Shaping a minibinder for a bacterial ABM domain

An acidic protein surface with nonpolar patches poses a chemical problem: a binder must cover the patches without stripping water from charges it cannot pair. Such a site spans helices and a strand of this target, an ABM domain-containing protein from Gammaproteobacteria.

Target sequence: MSTPLTLIAIIRAKPGRADALQAQLAELRVPSRAEAGCIQYDMHRDRKDPDLIYMVEQWRDEAALAEHEASEHFQAFVKATQADLAELDIRLMNRID

Starting minibinder, 63 residues: ETLFERLFEIAEENGFSSDEFVEAFRESRRRLARDLRERGEDLSYDRETRLRYFRRELRERSR

Structure prediction before any mutation:
């Protein structure tokens, strides 16, 4: 039995690009939350570093996450934001409680 | 280096454009999603599996 999959994305925008990147991520929010496999899809700004954005996501299983990454809205985000990203670190984890 | 950075490097090394990268990435994920649904516990969404599906997709798109 698959457990829900937790994803934390640590996203660093290039200097001065964080607001543009946030706007693109916000366009993902509604369609992503509408996916049957999406349990959580929350976007955050770092309290001190204006260039850092965090995603906290939960997906029902690995297939649900793969479906999200294959979606038109995710691919449009990738295309729109390649120039704004300095770093993208995605961490996958299993919830233990 | 993150998996996404590695995938992009692989595409560049093989002469694929940014648009070709995005298309190959999407299709590799679509196929992996299908296979995860069908195979269940025999397949895992780990780094090596994601790389294997992506490399396979690029081979199918090579001239």

All structures and binding outcomes here come from computation, not measurement. Each trial alters the best design so far, called the incumbent, and substitutions carry forward only when they improve on it. Substituted residues always belong to the binder.

1. What does V22→A do in helix 2, where the valine rests against target Q75 and K79? Predicted affinity increases, and the variant becomes the incumbent. A22 still touches target K79, while binder S18 gains a hydrogen bond to target Q82 and binder F21 meets target V78. The smaller side chain may let the helices settle closer.

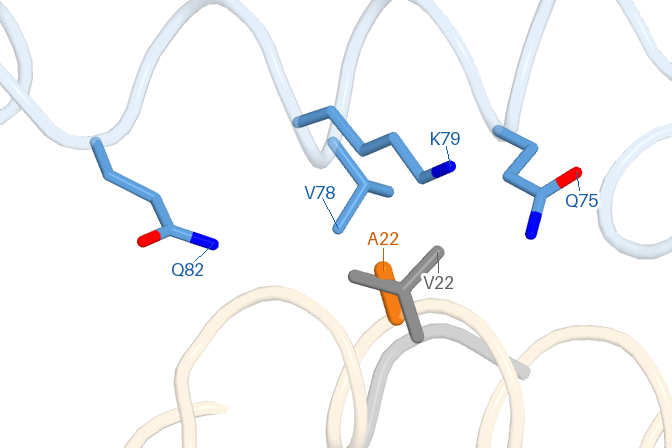
V22→A near target Q75, V78, K79 and Q82, with the old side chain gray, the new one orange and target residues blue. Here and below, any dashes link polar atoms that lie close in one sampled model; the text goes by what most predictions agree on, which may be fewer bonds.

2. Does R39→E matter, reversing a helix 2 charge that has no lasting target contact? Computed binding is about the same, so the incumbent stays. The glutamate finds no steady partner either, suggesting that this position lies outside the interface.

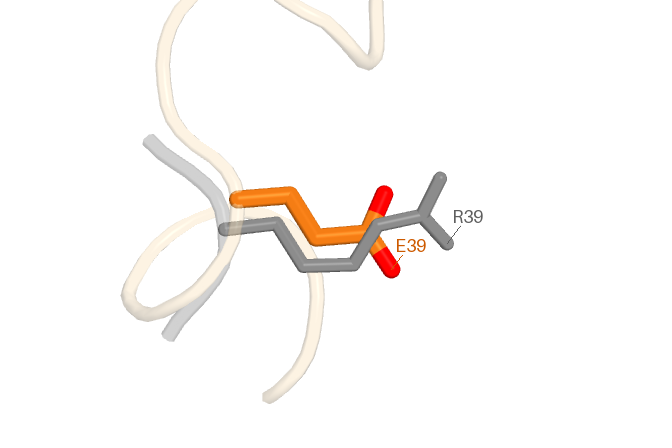
R39→E, with no target residue close enough to draw.

3. What follows R50→M in helix 3, where the arginine only grazes target L92? The variant is far inferior by the score and cannot be placed reliably on the target. That faint contact does not explain the loss; the positive charge may support the binder's fold or complement the acidic site.

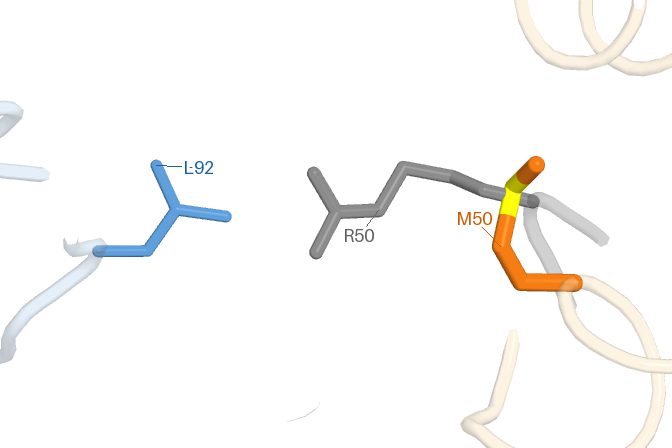
R50→M beside target L92.

4. How does L36→V fare in helix 2, where the leucine lies against target E62 and A63? Predicted affinity decreases sharply, and no dependable binding arrangement emerges. Valine is shorter and less suited to helices, so both reach and helix stability may suffer.

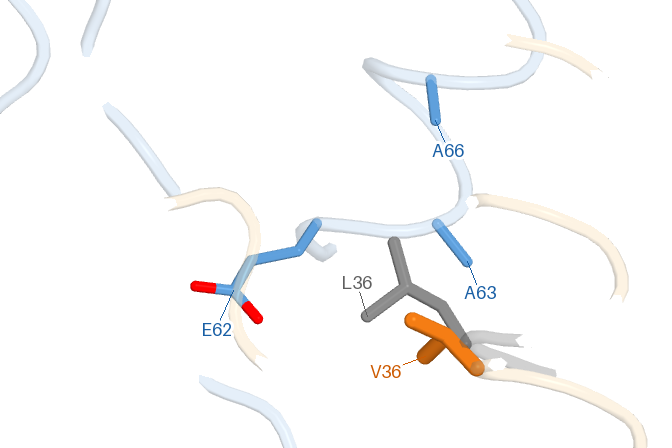
L36→V laid onto the incumbent's pose, beside target E62, A63 and A66.

5. What comes of R29→A in helix 2, where the arginine touches target E69 and A70 and forms a salt bridge with E69? Computed binding goes up, making this the incumbent. A29 keeps the packing, while target E69 gains a salt bridge with binder R50 and contact with binder Y45; binder S18 loses its hydrogen bond. Removing bulk plausibly lets other side chains engage the glutamate.

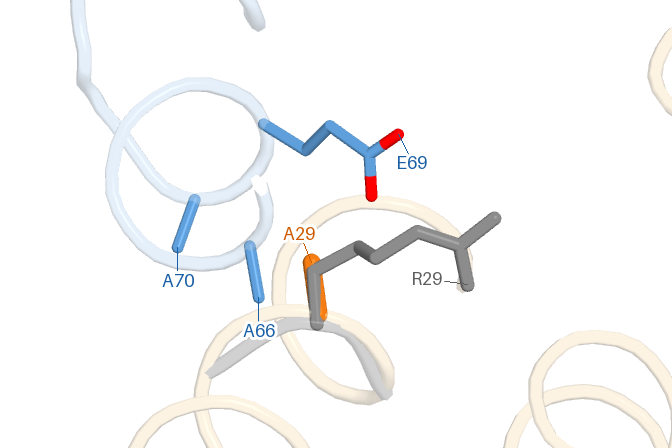
R29→A near target A66, E69 and A70.

6. What happens with A29→T, replacing the alanine that faces target E69 and A70? It is predicted to diminish binding greatly. Threonine also touches target A66, but binder F21 and A22 lose target V78, and binder S18 loses target Q82. A branched side chain here may shift the helix.

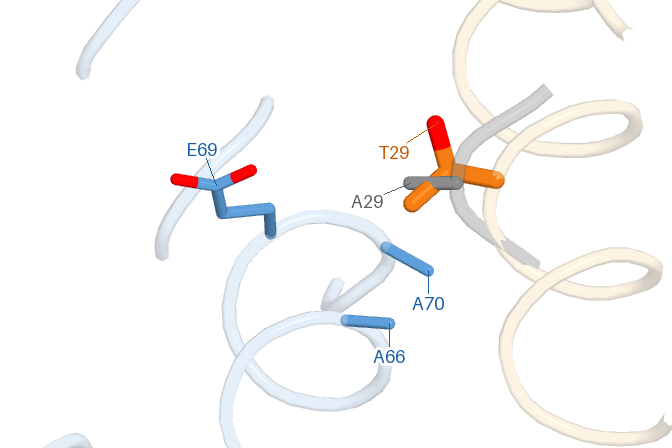
A29→T near target A66, E69 and A70.

7. How do A22→Q and R26→M perform together in helix 2? The alanine touches target V78 and K79; the arginine contacts target A70, E72 and Q75, hydrogen bonding to Q75 and the A70 backbone. Computed binding goes down steeply. Q22 retains only target K79, and M26 touches target A70 and Q75 without hydrogen bonds. Either crowding or lost polar contacts could be responsible.

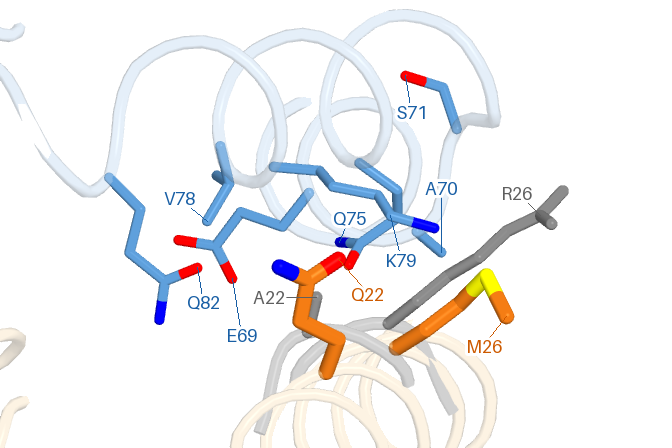
A22→Q and R26→M with target residues including A70, Q75, V78 and K79.

8. What does A29→M, a long but unbranched replacement, do against target E69 and A70? Predicted affinity decreases greatly. Both contacts persist and binder D19 pairs with target K79, but binder T2 releases target L88 and D89. With arginine, threonine and methionine all trailing alanine, space here seems limited.

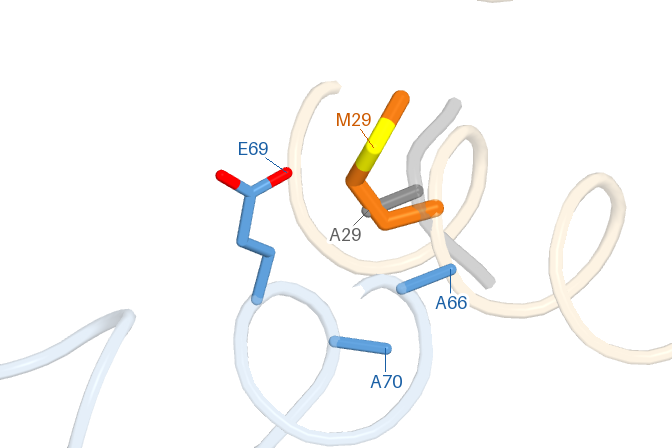
A29→M near target A66, E69 and A70.

9. What is the effect of S44→P, at a loop serine that brushes target E62? The variant is inferior by the score. Proline makes the same faint contact, so the interface offers no explanation; its rigid ring may strain the loop carrying binder Y45.

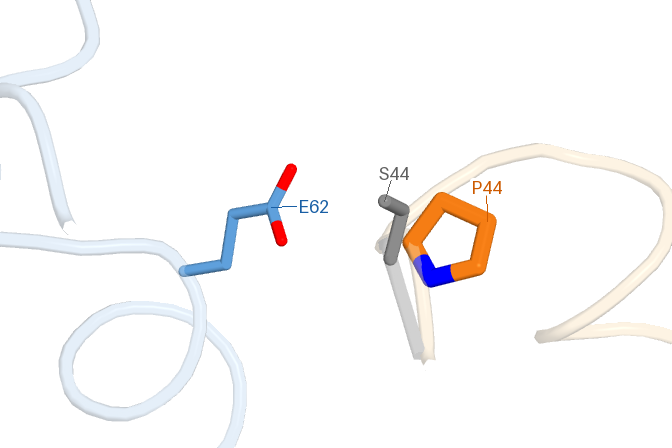
S44→P beside target E62.

10. What does R37→H do in helix 2, where the arginine forms salt bridges with target D61 and E67 and rests on A63? It is predicted to diminish binding severely, leaving the binder's placement uncertain. Histidine, shorter and mostly uncharged, probably cannot span these acids.

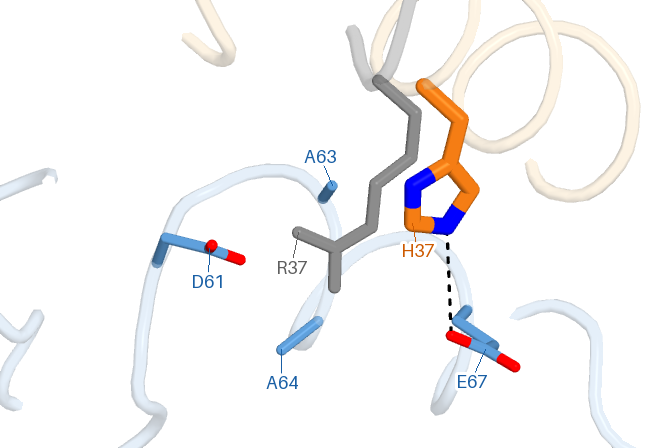
R37→H near target D61, A63, A64 and E67.

11. How does Y45→H fare? This loop tyrosine contacts target E62, L65, A66, E69 and L92, hydrogen bonding to E69 and, through its backbone, to E62. Computed binding goes down sharply. Histidine preserves the hydrogen bonds but loses packing against target E69 and L92, suggesting that the larger ring matters.

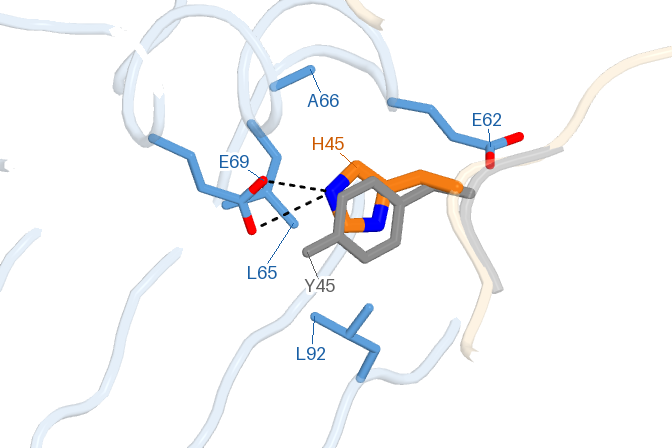
Y45→H among target E62, L65, A66, E69 and L92.

12. What results from R26→K with R39→E? Binder R26 hydrogen bonds to target A70 and Q75 and touches E72, while binder R39 has no steady partner. Predicted affinity is essentially unchanged, and neither substitution is kept. K26 still touches target A70 and Q75, and a salt bridge with target E72 may offset the lost hydrogen bonds. Binder E39 remains unengaged.

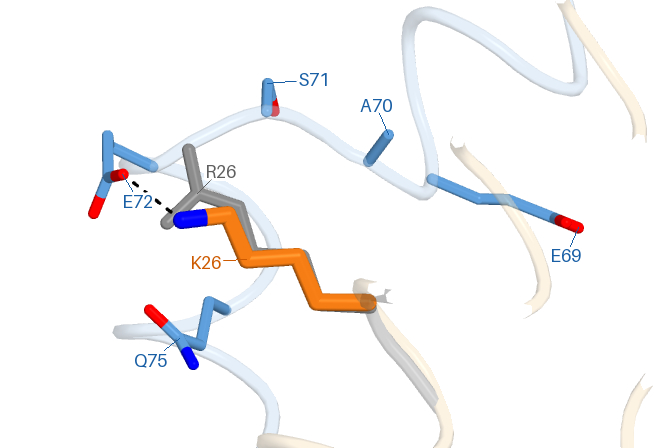
R26→K near target E69, A70, S71, E72 and Q75.

13. What about F25→I with L43→R, where the helix 2 phenylalanine lies against target E69 and F74 and the loop leucine skims target E62? The pair is predicted to diminish binding. I25 scarcely reaches the ring's former partners, and R43 still only skims target E62. Lost aromatic packing is a likely cause, though neither substitution is tested alone.

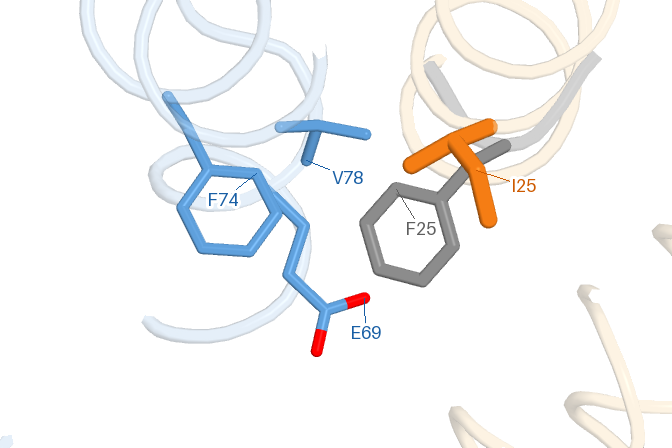
F25→I near target E69, F74 and V78.

14. How do L32→S and R37→K act in helix 2, where the leucine grazes target A66 and the arginine bridges target D61 and E67? The variant is far inferior by the score, with no reliable model of the complex. Serine may destabilize the helix, or lysine may fail to reproduce arginine's broad reach; the effects cannot be separated.

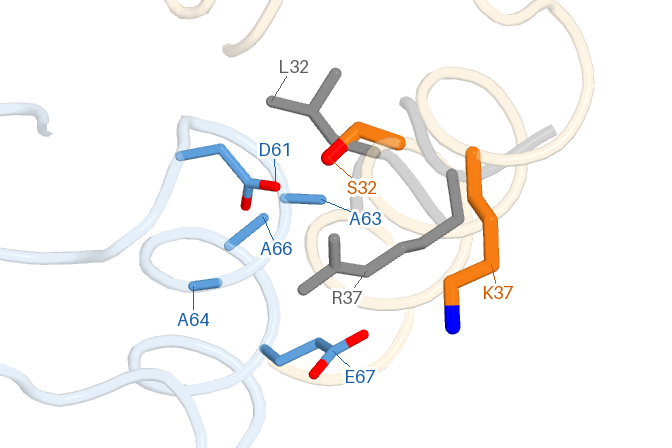
L32→S and R37→K near target D61, A63, A64, A66 and E67.

15. What follows F8→T with R37→N, where the helix 1 phenylalanine brushes target Q82 and the arginine pairs with target D61 and E67? Predicted affinity decreases steeply. T8 remains marginal, and N37 offers only a hydrogen bond to target E67. Lost salt bridges plausibly contribute, although removing the phenylalanine could also weaken the binder's core.

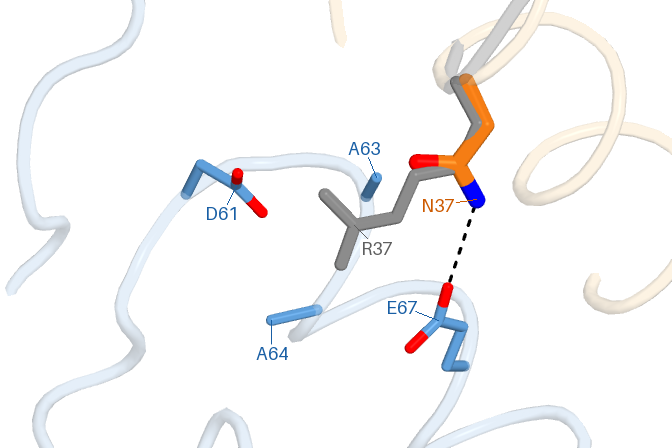
R37→N near target D61, A63, A64 and E67.

16. Does L32→V make a difference, given the leucine's slight contact with target A66? Computed binding goes down greatly, although valine now sits against that alanine. Target V78 exchanges binder A22 for binder F4 as a partner. These contacts do not readily explain the loss; leucine may be supporting helix 2 from within the binder.

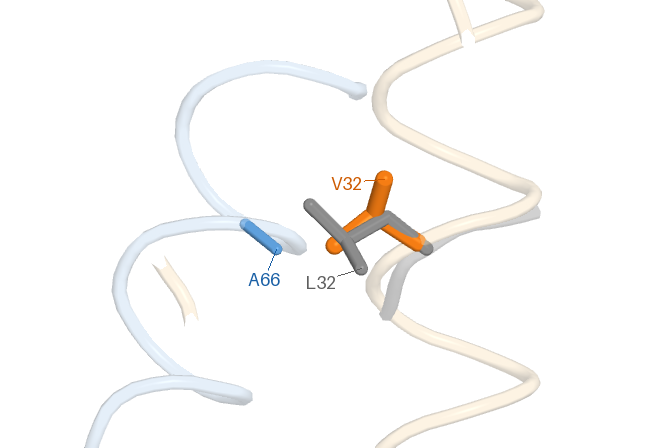
L32→V beside target A66.

17. What do T2→R and E5→D achieve? The loop threonine touches target L88 and D89 and hydrogen bonds to the L88 backbone, while the helix 1 glutamate sits near the like charge of target E87. The variant is superior by the score and becomes the incumbent. R2 forms a salt bridge with target E87, D5 takes over the bond to target L88, and the backbone of binder E1 bonds to target D89 and I90. Better charge pairing may anchor this end, but the credit belongs to the pair.

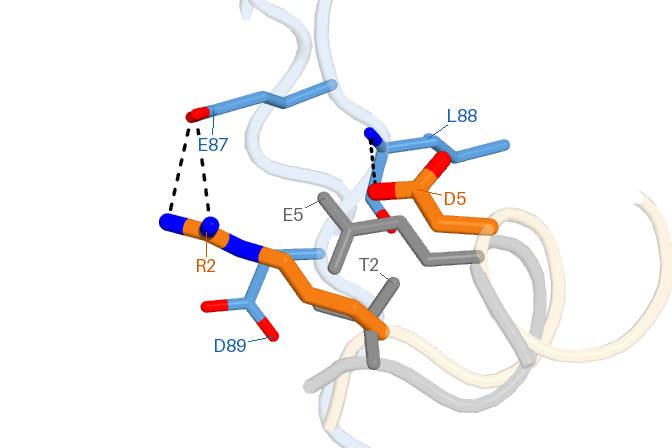
T2→R and E5→D near target E87, L88 and D89.

The best design carries T2→R, E5→D, V22→A and R29→A. It is far superior to the start by the score, and its interface is predicted with confidence.

Final sequence: ERLFDRLFEIAEENGFSSDEFAEAFRESARRLARDLRERGEDLSYDRETRLRYFRRELRERSR

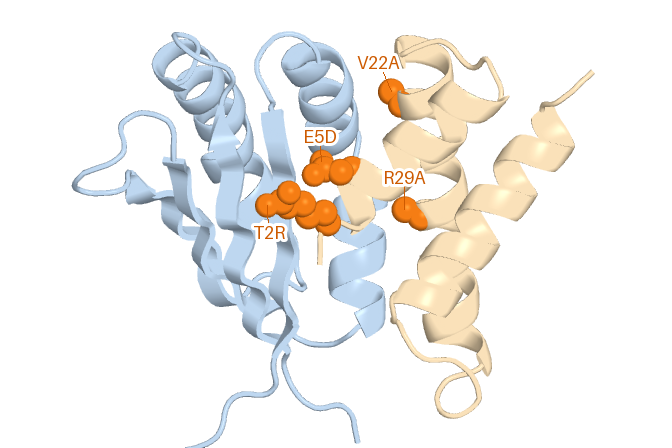
The final complex, with the target pale blue, the binder pale orange and side chains that differ from the start as orange spheres.

For this target, the predictions favor a closely seated helix with alanine at binder positions 22 and 29, facing target V78 and K79, and E69 and A70, respectively. Larger binder side chains supply the surrounding packing: F4, F21, F25, L36 and Y45, whose ring reaches target L92.

They also favor well-placed positive charge: binder R37 at target D61 and E67, binder R50 at target E69, and binder R2, accompanied by D5, at target E87. Binder position 26 appears to accept arginine or lysine, and position 39 either charge. The changes to avoid in the binder are bulk at 22 or 29, valine at 32 or 36, proline at 44, histidine at 45, and loss of arginine at 37 or 50.